# An antibody Fv at the helices and loop of a YdhG-like protein

The starting design is an antibody Fv that sits across several helices and an adjoining loop of its target, a YdhG-like domain-containing protein from bacterial candidate phyla. All structures and binding outcomes described here are computed predictions, and none comes from an experiment.

Target sequence: MKSPWYEYLNKLDKEKRDIVVTILAIAKKHTLEPEETMSYGVPTLKSNGNYIIAVAAHKNHVGVYPFGEAPIIAVKHMLGDVKTSKGTICFPYNALPTEEQLAAIVAFNLNR

Starting design: VH: EVQLVESGGGLVQPGGSLRLSCAASGFTLSRYGMHWVRQAPGKGLEWVGWILTSYGLNDYADSVKGRFTISADTSKNTAYLQMNSLRAEDTAVYYCARLDKYTSYWGQGTLVTVSS VL: DIQMTQSPSSLSASVGDRVTITCRASQDIFYYLAWYQQKPGKAPKLLIYSADKLESGVPSRFSGSGSGTDFTLTISSLQPEDFATYYCQQKLITPKTFGQGTKVEIK

Structure prediction before any mutation:
Amino acid sequence: MKSPWYEYLNKLDKEKRDIVVTILAIAKKHTLEPEETMSYGVPTLKSNGNYIIAVAAHKNHVGVYPFGEAPIIAVKHMLGDVKTSKGTICFPYNALPTEEQLAAIVAFNLNR
Amino acid sequence: EVQLVESGGGLVQPGGSLRLSCAASGFTLSRYGMHWVRQAPGKGLEWVGWILTSYGLNDYADSVKGRFTISADTSKNTAYLQMNSLRAEDTAVYYCARLDKYTSYWGQGTLVTVSS
Amino acid sequence: DIQMTQSPSSLSASVGDRVTITCRASQDIFYYLAWYQQKPGKAPKLLIYSADKLESGVPSRFSGSGSGTDFTLTISSLQPEDFATYYCQQKLITPKTFGQGTKVEIK
């Protein structure tokens, strides 16, 4: 019984693994008919063939990848000083994403 | 200035219904998570549920799921808590709140008493 | 659901005392924890967010510590206006459960 995320998660130290697993679990709770997959080497959730959200641990931040600039623009008012770019939201380990932020990203992508 | 004002509390019999309102000013309610929190007399705080209106999201505590519905009217900048099939244990002061990462905003609360 | 257990349920202390209140989560919530103060007849007021960050305008005698499952609110020198009930809340995932509260009474 191996998640497609298993090998990625096993390469992380325990602290980063626990964080990534938790963020993905929160996002999955809000994802209609979730499918776990990998995209560009990053743990990813899909719904009905659509890419919803991907999450990766980096040295100094968690990357949240909402598959486009549009979902980032839609939730930017909730992000405060969190750094964003096209396709990426960079959450420092001392400012991890809230359920509200994750749920908003997921819902935007479910309702495109 | 952010303000939240609850209204609609009162006395209702078991099995009855009541709708609470939360009028917001100083921000666009539909763009933020709006929470309902209740407190039974002499008891602690209990999270009831939330709405994230612009994204079509709701969630509820198990104790009220299926009986309570949170909604919003964006034209009135107002959230609602529809309470159905009320029970004595639903007796509480009901607060609406915006619970941001770095701060919180609360209304004054409105009392709901469920009694025969 | 994540259960939050506060200790003690109540305490009495004198002005100037150091007061500590603990909160335990039934599972790892990292630092997704807030502390609130509530005075009789009033709405709760946020004191601490993200386990150890002081909300704007809150006196520096309040501090929070902990991560994971065990958290502490400390009042370094209790003042008469600190008579209140204190609640922790986990903010990781809905339902965003509260602890049962700790009533602080001034002797």
């Amino acid at each position: 019984m191996k998640s497609p995320w298993y090998e990625y998660l096993n390469k992380l130290d325990k602290e980063k693994r626990d964080i990534v697993v938790t963020i993905l679990a929160i996002a999955k709770k809000h994802t209609l008919e979730p499918e776990e997959t990998m995209s560009y080497g990053v743990p990813t959730l899909k719904s009905n063939g659509n890419y919803i959200i991907a999450v990766a641990a980096h040295k100094n931040h968690v990357g949240v990848y909402p598959f486009g600039e549009a979902p980032i623009i839609a939730v930017k008012h909730m992000l405060g000083d969190v750094k964003t770019s096209k396709g990426t939201i960079c959450f420092p380990y001392n400012a991890l994403p809230t359920e509200e932020q994750l749920a908003a990203i997921v819902a935007f992508n479910l309702n495109r | 200035e952010v303000q939240l004002v609850e209204s609609g509390g009162g006395l209702v019999q078991p099995g009855g219904s009541l709708r609470l309102s939360c009028a917001a000013s100083g921000f666009t309610l539909s763009r933020y998570g709006m929470h309902w929190v209740r407190q039974a007399p002499g008891k602690g705080l209990e999270w009831v549920g939330w709405i994230l209106t612009s994204y079509g999201l709701n969630d509820y505590a198990d104790s009220v799921k299926g009986r309570f519905t949170i909604s919003a009217d964006t034209s009135k900048n107002t959230a609602y808590l529809q309470m159905n099939s009320l029970r004595a244990e639903d007796t509480a002061v009901y607060y609406c709140a915006r619970l941001d990462k770095y701060t919180s905003y609360w209304g004054q609360g409105t009392l709901v008493t469920v009694s025969s | 659901d994540i259960q939050m257990t506060q200790s003690p349920s109540s305490l009495s202390a004198s002005v100037g005392d150091r007061v500590t209140i603990t909160c335990r989560a039934s599972q790892d919530i990292f630092y997704y924890l807030a502390w609130y103060q509530q005075k009789p007849g009033k709405a709760p007021k946020l004191l601490i967010y993200s386990a150890d960050k002081l909300e704007s305008g809150v006196p520096s005698r309040f501090s929070g510590s902990g991560s994971g499952t065990d958290f502490t609110l400390t009042i370094s020198s209790l003042q008469p206006e600190d008579f209140a009930t204190y609640y922790c809340q986990q903010k990781l995932i809905t339902p965003k459960t509260f602890g049962q509260g700790t009533k602080v009474e001034i002797k």

Numbering is sequential along each chain and follows no antibody scheme. Antibody residues are marked heavy-chain or light-chain; all other numbered residues belong to the target.

Heavy-chain R31 and Y32 meet target H77, while heavy-chain W50, L52, Y55 and L57 lie along the helix carrying E100, A103, A104 and A107. Heavy-chain K101 joins light-chain Y31 and Y32 at the target loop, which runs from Y93 to T98. Light-chain F30, L92 and I93 cover the helix from D18 to K29, and light-chain T94 and K96 reach the acidic E99.

## The target loop and neighbouring glutamates

With light-chain Y32F+K96Y, predicted affinity rises. The new phenylalanine gives up tyrosine's hydrogen bond to the P97 backbone, but stays against L96 and P97 and also reaches T98. At light-chain position 96, salt bridges to E99 and E100 give way to a hydrogen bond with E99. Nearby, E100 exchanges its hydrogen bond to heavy-chain H35 for one to the backbone of heavy-chain G33, and light-chain I93 leaves E99. The gain cannot be assigned to either change alone, and both enter the working design.

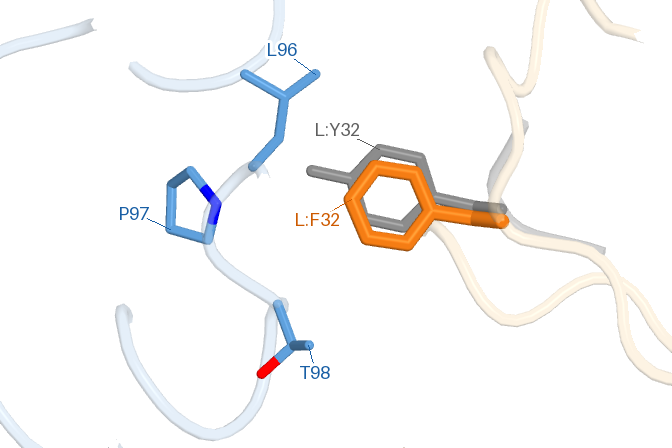
Light-chain Y32F beside target L96, P97 and T98, with the old side chain in gray, the new one in orange and target residues in blue. Dashes in these pictures mark polar contacts in a single prediction; a bond that most other predictions lack is treated as absent in the text.

Light-chain Y31R ranks about level with the working design and is not kept. The tyrosine rests on N94, A95 and L96 and hydrogen-bonds to the backbone of A95 and L96, whereas arginine only grazes N94. Light-chain contacts with T22, I26 and K29 also thin out. The contacts do not explain why these losses cost so little.

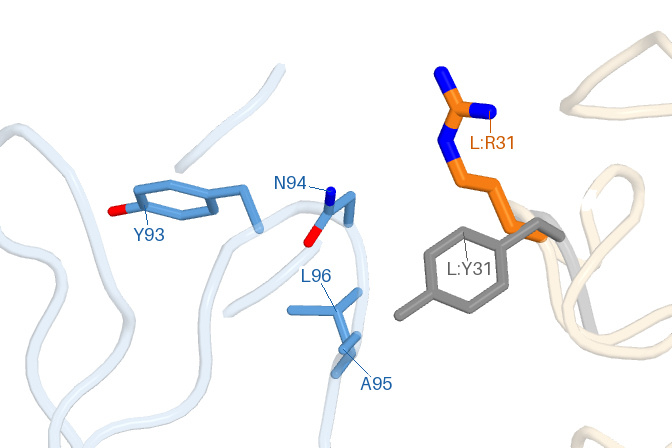
Light-chain Y31R beside target Y93, N94, A95 and L96.

Light-chain Y31W is predicted to destabilize the complex, so tyrosine stays. Tryptophan retains contact with L96 alone and forms none of the backbone hydrogen bonds. Since arginine loses those bonds without penalty, the likelier difficulty is accommodating a large, rigid ring beside the loop.

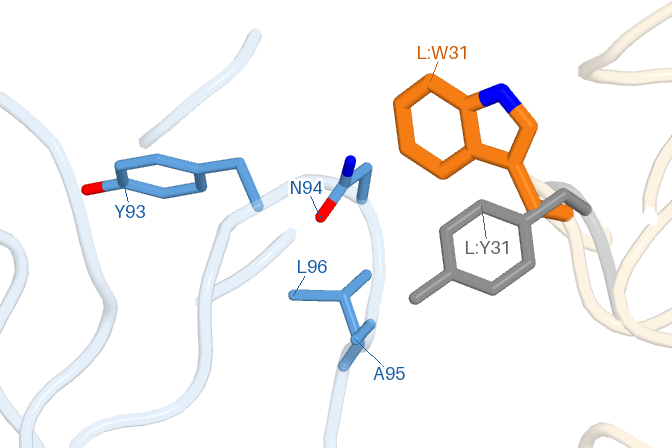
Light-chain Y31W with target loop residues Y93 to L96.

## The flanking helices and the loop backbone

The design carrying heavy-chain R31Y + light-chain I93L ranks far lower and is set aside. Tyrosine preserves the backbone hydrogen bond and packing with H77, but loses the bond made by arginine's side chain. Leucine still touches I26 but, unlike isoleucine, misses K29. Heavy-chain Y32 also leaves H77 and heavy-chain L52 leaves A104, although heavy-chain Y55 gains V75. Either change, or both, could be responsible.

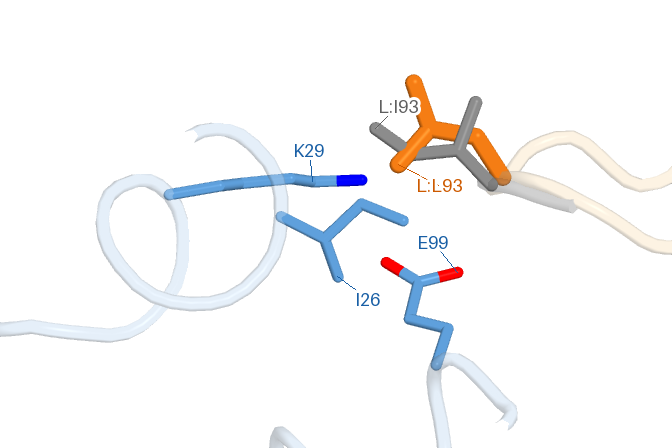
Light-chain I93L near target I26, K29 and E99.

Heavy-chain K101R improves the modelled interface and joins the working design. Just before this change, the lysine lies against T98 only. Arginine instead rests on A95 and hydrogen-bonds to the L96 backbone. As both residues are positive, the gain probably comes from arginine's longer reach and its flat guanidinium group, which is well suited to bonding with a backbone carbonyl.

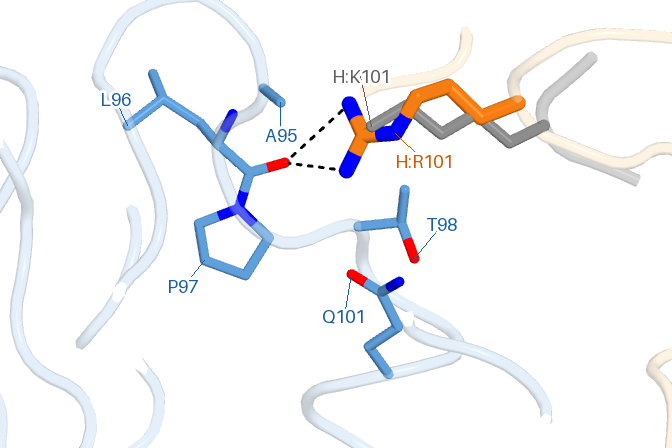
Heavy-chain K101R with target A95, L96, P97, T98 and Q101.

## The helical surfaces around T22 and E99

Predicted affinity falls with light-chain F30Y, and phenylalanine is retained. The original ring lies against D18, I19 and T22. Tyrosine keeps the packing with I19 and T22 and adds hydrogen bonds to T22 and the D18 backbone, while light-chain D28 no longer sits near the like-charged D18. These apparent gains do not account for the result, although the new bonds may fail to repay the cost of stripping water from the hydroxyl.

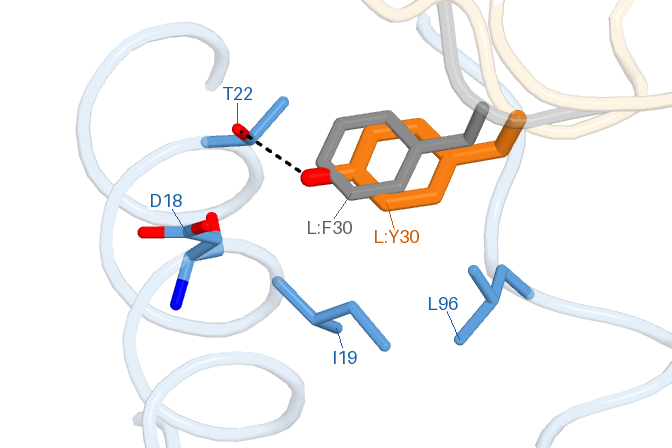
Light-chain F30Y among target D18, I19, T22 and L96.

For light-chain F30Y+T94S, the predicted effect is negative, and neither change is adopted. The tyrosine behaves as before. Serine preserves threonine's hydrogen bonds to K29 and E99 but, lacking the methyl group, no longer packs against E99. Heavy-chain Y55 also loses its bond to the A74 backbone. Because the tyrosine is unfavorable by itself, serine's own effect remains uncertain.

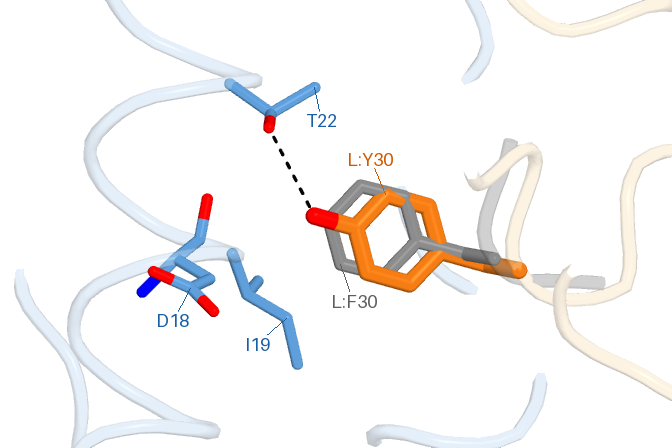
Light-chain F30Y, from the design that also carries light-chain T94S, beside target D18, I19 and T22.

Heavy-chain L57Y + light-chain F30I leaves predicted affinity essentially unchanged, and the working design stands. Tyrosine keeps leucine's contacts with A103 and A107 and extends to target H30, touching it and bonding to its backbone. Heavy-chain L52 gains E100 and A103. Isoleucine holds T22 but trades D18 and I19 for L96. The changes may each be neutral, or their effects may cancel.

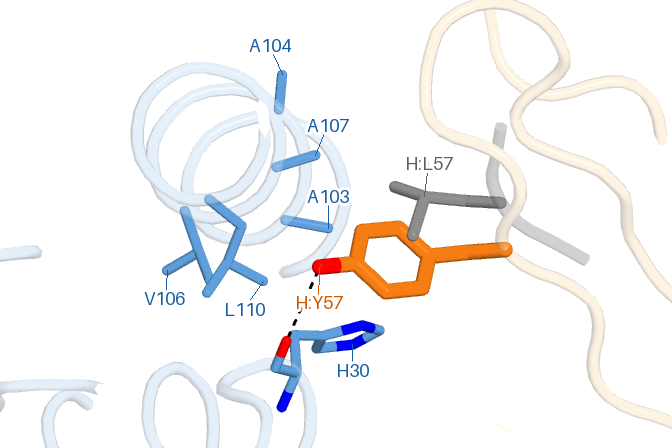
Heavy-chain L57Y with target H30, A103, A104, V106, A107 and L110.

Light-chain Y96N has no appreciable predicted effect and is not carried forward. Tyrosine both touches and hydrogen-bonds to E99 in the working design, while the shorter asparagine makes no lasting target contact. The tyrosine's contacts therefore seem dispensable. The earlier gain from light-chain Y32F+K96Y may owe more to the phenylalanine or to removal of the lysine.

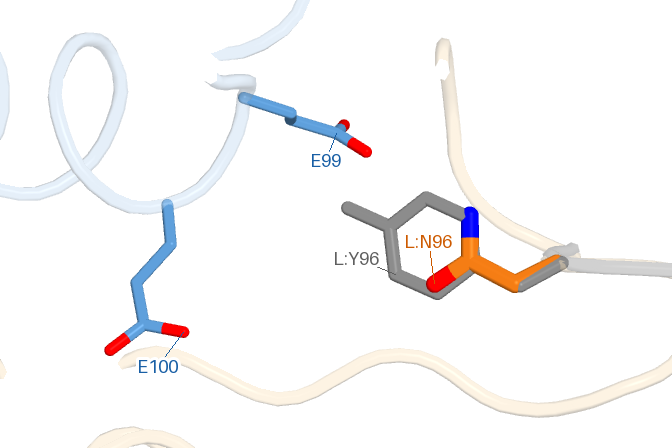
Light-chain Y96N beside target E99 and E100.

## The heavy chain at the A74 and A104 helices and the loop

The modelled interface deteriorates with heavy-chain Y55M+R101E, and the pair is dropped. Tyrosine bridges the helices, bonding to the A74 backbone and lying against V75, A104, A107 and F108; methionine keeps only A104 and F108. Glutamate touches T98 in place of A95 and cannot donate arginine's hydrogen bond to L96. Light-chain contacts with Y93, I26 and K29 also diminish. A negative charge may be unwelcome near E99 and E100, but its effect is not isolated here.

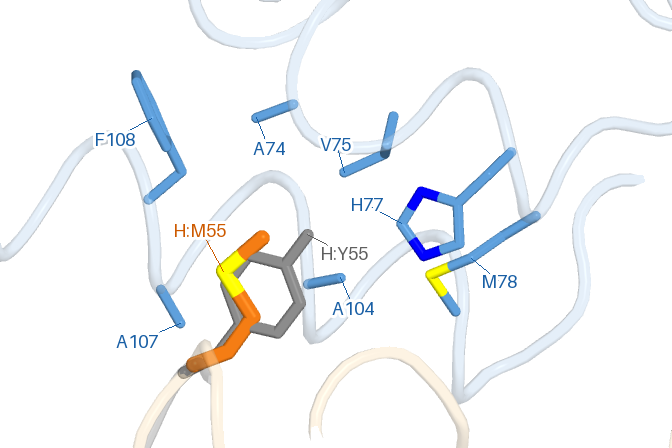
Heavy-chain Y55M among target A74, V75, M78, A104, A107 and F108.

Heavy-chain Y55F+R101K ranks about the same as the working design, which remains in place. Phenylalanine loses the A74 hydrogen bond but nestles against A74, V75 and A104, and heavy-chain L52 gains M78. Lysine finds no stable partner in place of arginine's A95 and L96. Since arginine outranks lysine when compared alone, phenylalanine may offset the reversal, which suggests that the hydroxyl at heavy-chain position 55 is not essential.

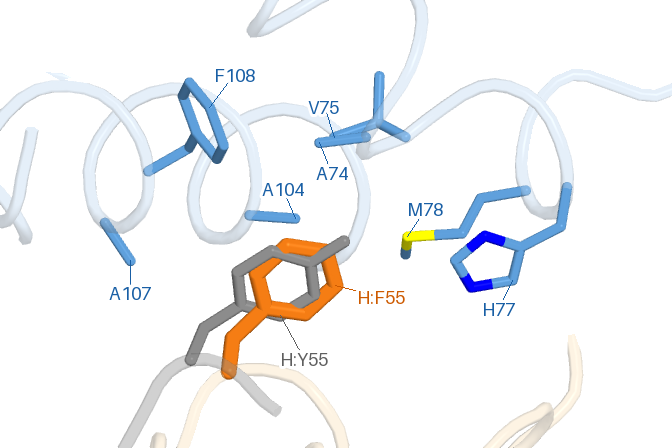
Heavy-chain Y55F among target A74, V75, M78, A104, A107 and F108.

Heavy-chain R101S + light-chain I93F lowers predicted affinity and is not retained. The short serine only brushes T98 and Q101, leaving A95 and L96 behind. Phenylalanine keeps I26 but loses K29, and the adjacent light-chain T94 loses its side-chain hold on E99. Both replacements of light-chain I93 thus give up K29, although neither is tested alone.

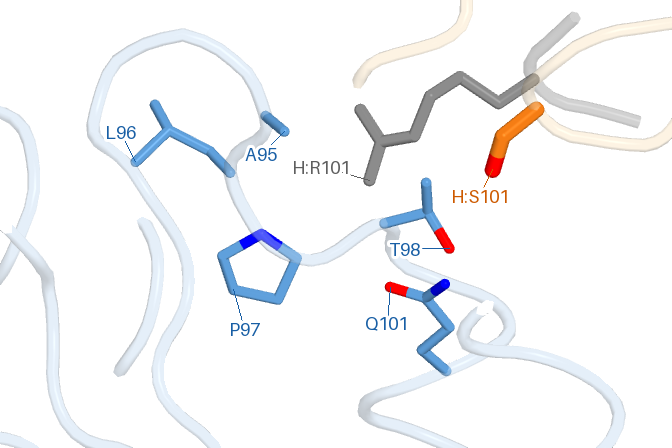
Heavy-chain R101S with target A95 to T98 and Q101.

## The light chain along the T22 helix

With light-chain F30P, predicted affinity falls sharply, and the change is discarded. Proline makes no persistent contact where phenylalanine covers D18, I19 and T22, and light-chain T94 loses part of its hold on K29 and E99. Beyond removing nonpolar surface, proline may distort the antibody loop by restricting its backbone.

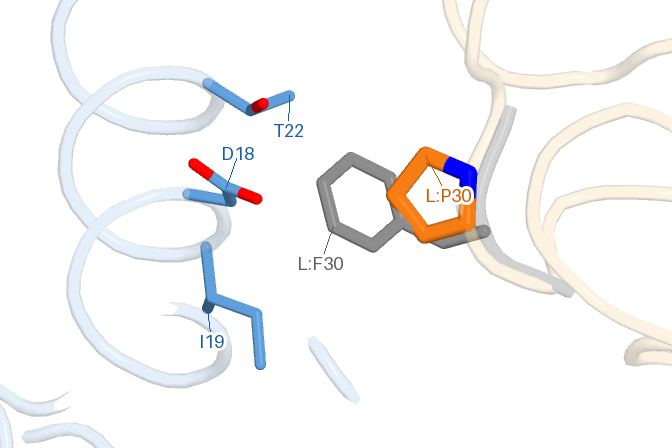
Light-chain F30P beside target D18, I19 and T22.

Heavy-chain L52P + light-chain L92I is predicted to destabilize the complex severely, so both leucines stay. Proline loses A104, and heavy-chain Y55 loses both A104 and its bond to A74. Isoleucine merely skims A25, whereas leucine lies against T22 and I26. A constrained backbone at one site and earlier side-chain branching at the other could each disturb the fit.

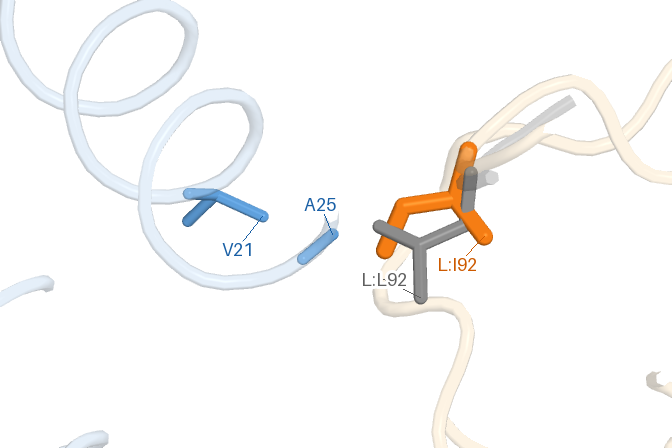
Light-chain L92I near target V21 and A25, with the old binder laid onto the new pose.

Light-chain F32L+L92M ranks far lower and is not adopted. Leucine keeps L96 but loses the ring's contacts with P97 and T98, while methionine keeps T22 but loses I26. Light-chain Y31 also loses its hydrogen bonds to the loop backbone. New contacts, from heavy-chain Y102 to G80 and from light-chain F30 to L96, apparently do not compensate.

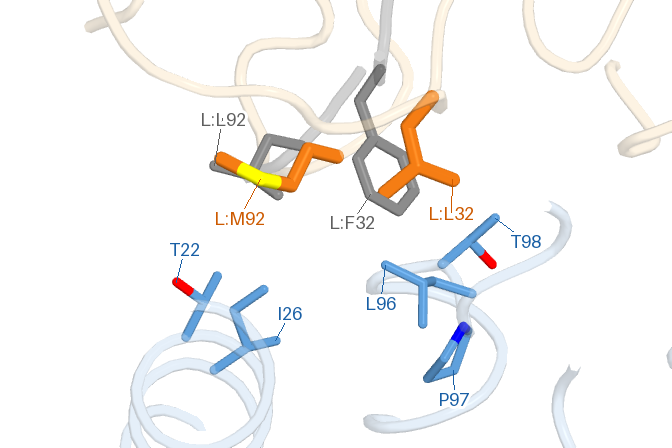
Light-chain F32L+L92M with target T22, I26, L96, P97 and T98.

## The interface as a whole

The best design overall carries light-chain Y32F+K96Y and heavy-chain K101R. It ranks far higher than the starting design, and its interface is predicted with confidence.

Final design: VH: EVQLVESGGGLVQPGGSLRLSCAASGFTLSRYGMHWVRQAPGKGLEWVGWILTSYGLNDYADSVKGRFTISADTSKNTAYLQMNSLRAEDTAVYYCARLDRYTSYWGQGTLVTVSS VL: DIQMTQSPSSLSASVGDRVTITCRASQDIFYFLAWYQQKPGKAPKLLIYSADKLESGVPSRFSGSGSGTDFTLTISSLQPEDFATYYCQQKLITPYTFGQGTKVEIK

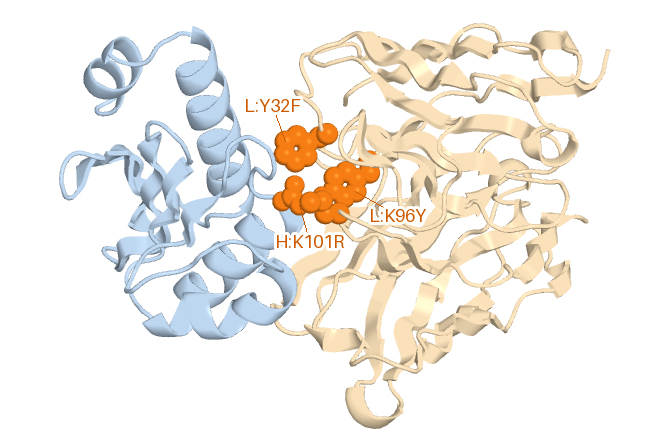
The final complex, with the target in pale blue, the binder in pale orange and the side chains that differ from the start as orange spheres.

At the target loop, the predictions favor arginine at heavy-chain 101, where it reaches the L96 backbone, and tyrosine over tryptophan at light-chain 31, where arginine is also tolerated. Against the T22 helix they favor a nonpolar side chain at light-chain 30, with phenylalanine best supported. Light-chain 96 appears to need neither a salt bridge nor a ring.

Evidence from paired changes is less certain, but it favors aromatic rings at light-chain 32 and heavy-chain 55, leucines at light-chain 92 and heavy-chain 52, and retaining light-chain I93 and T94 against I26, K29 and E99. The predictions argue against tyrosine or proline at light-chain 30 and, more tentatively, against proline at heavy-chain 52 and short or acidic residues at heavy-chain 101. Overall, they favor close nonpolar packing on the helices together with a long hydrogen-bond donor at the loop; extra hydrogen bonds elsewhere do not reliably raise predicted affinity.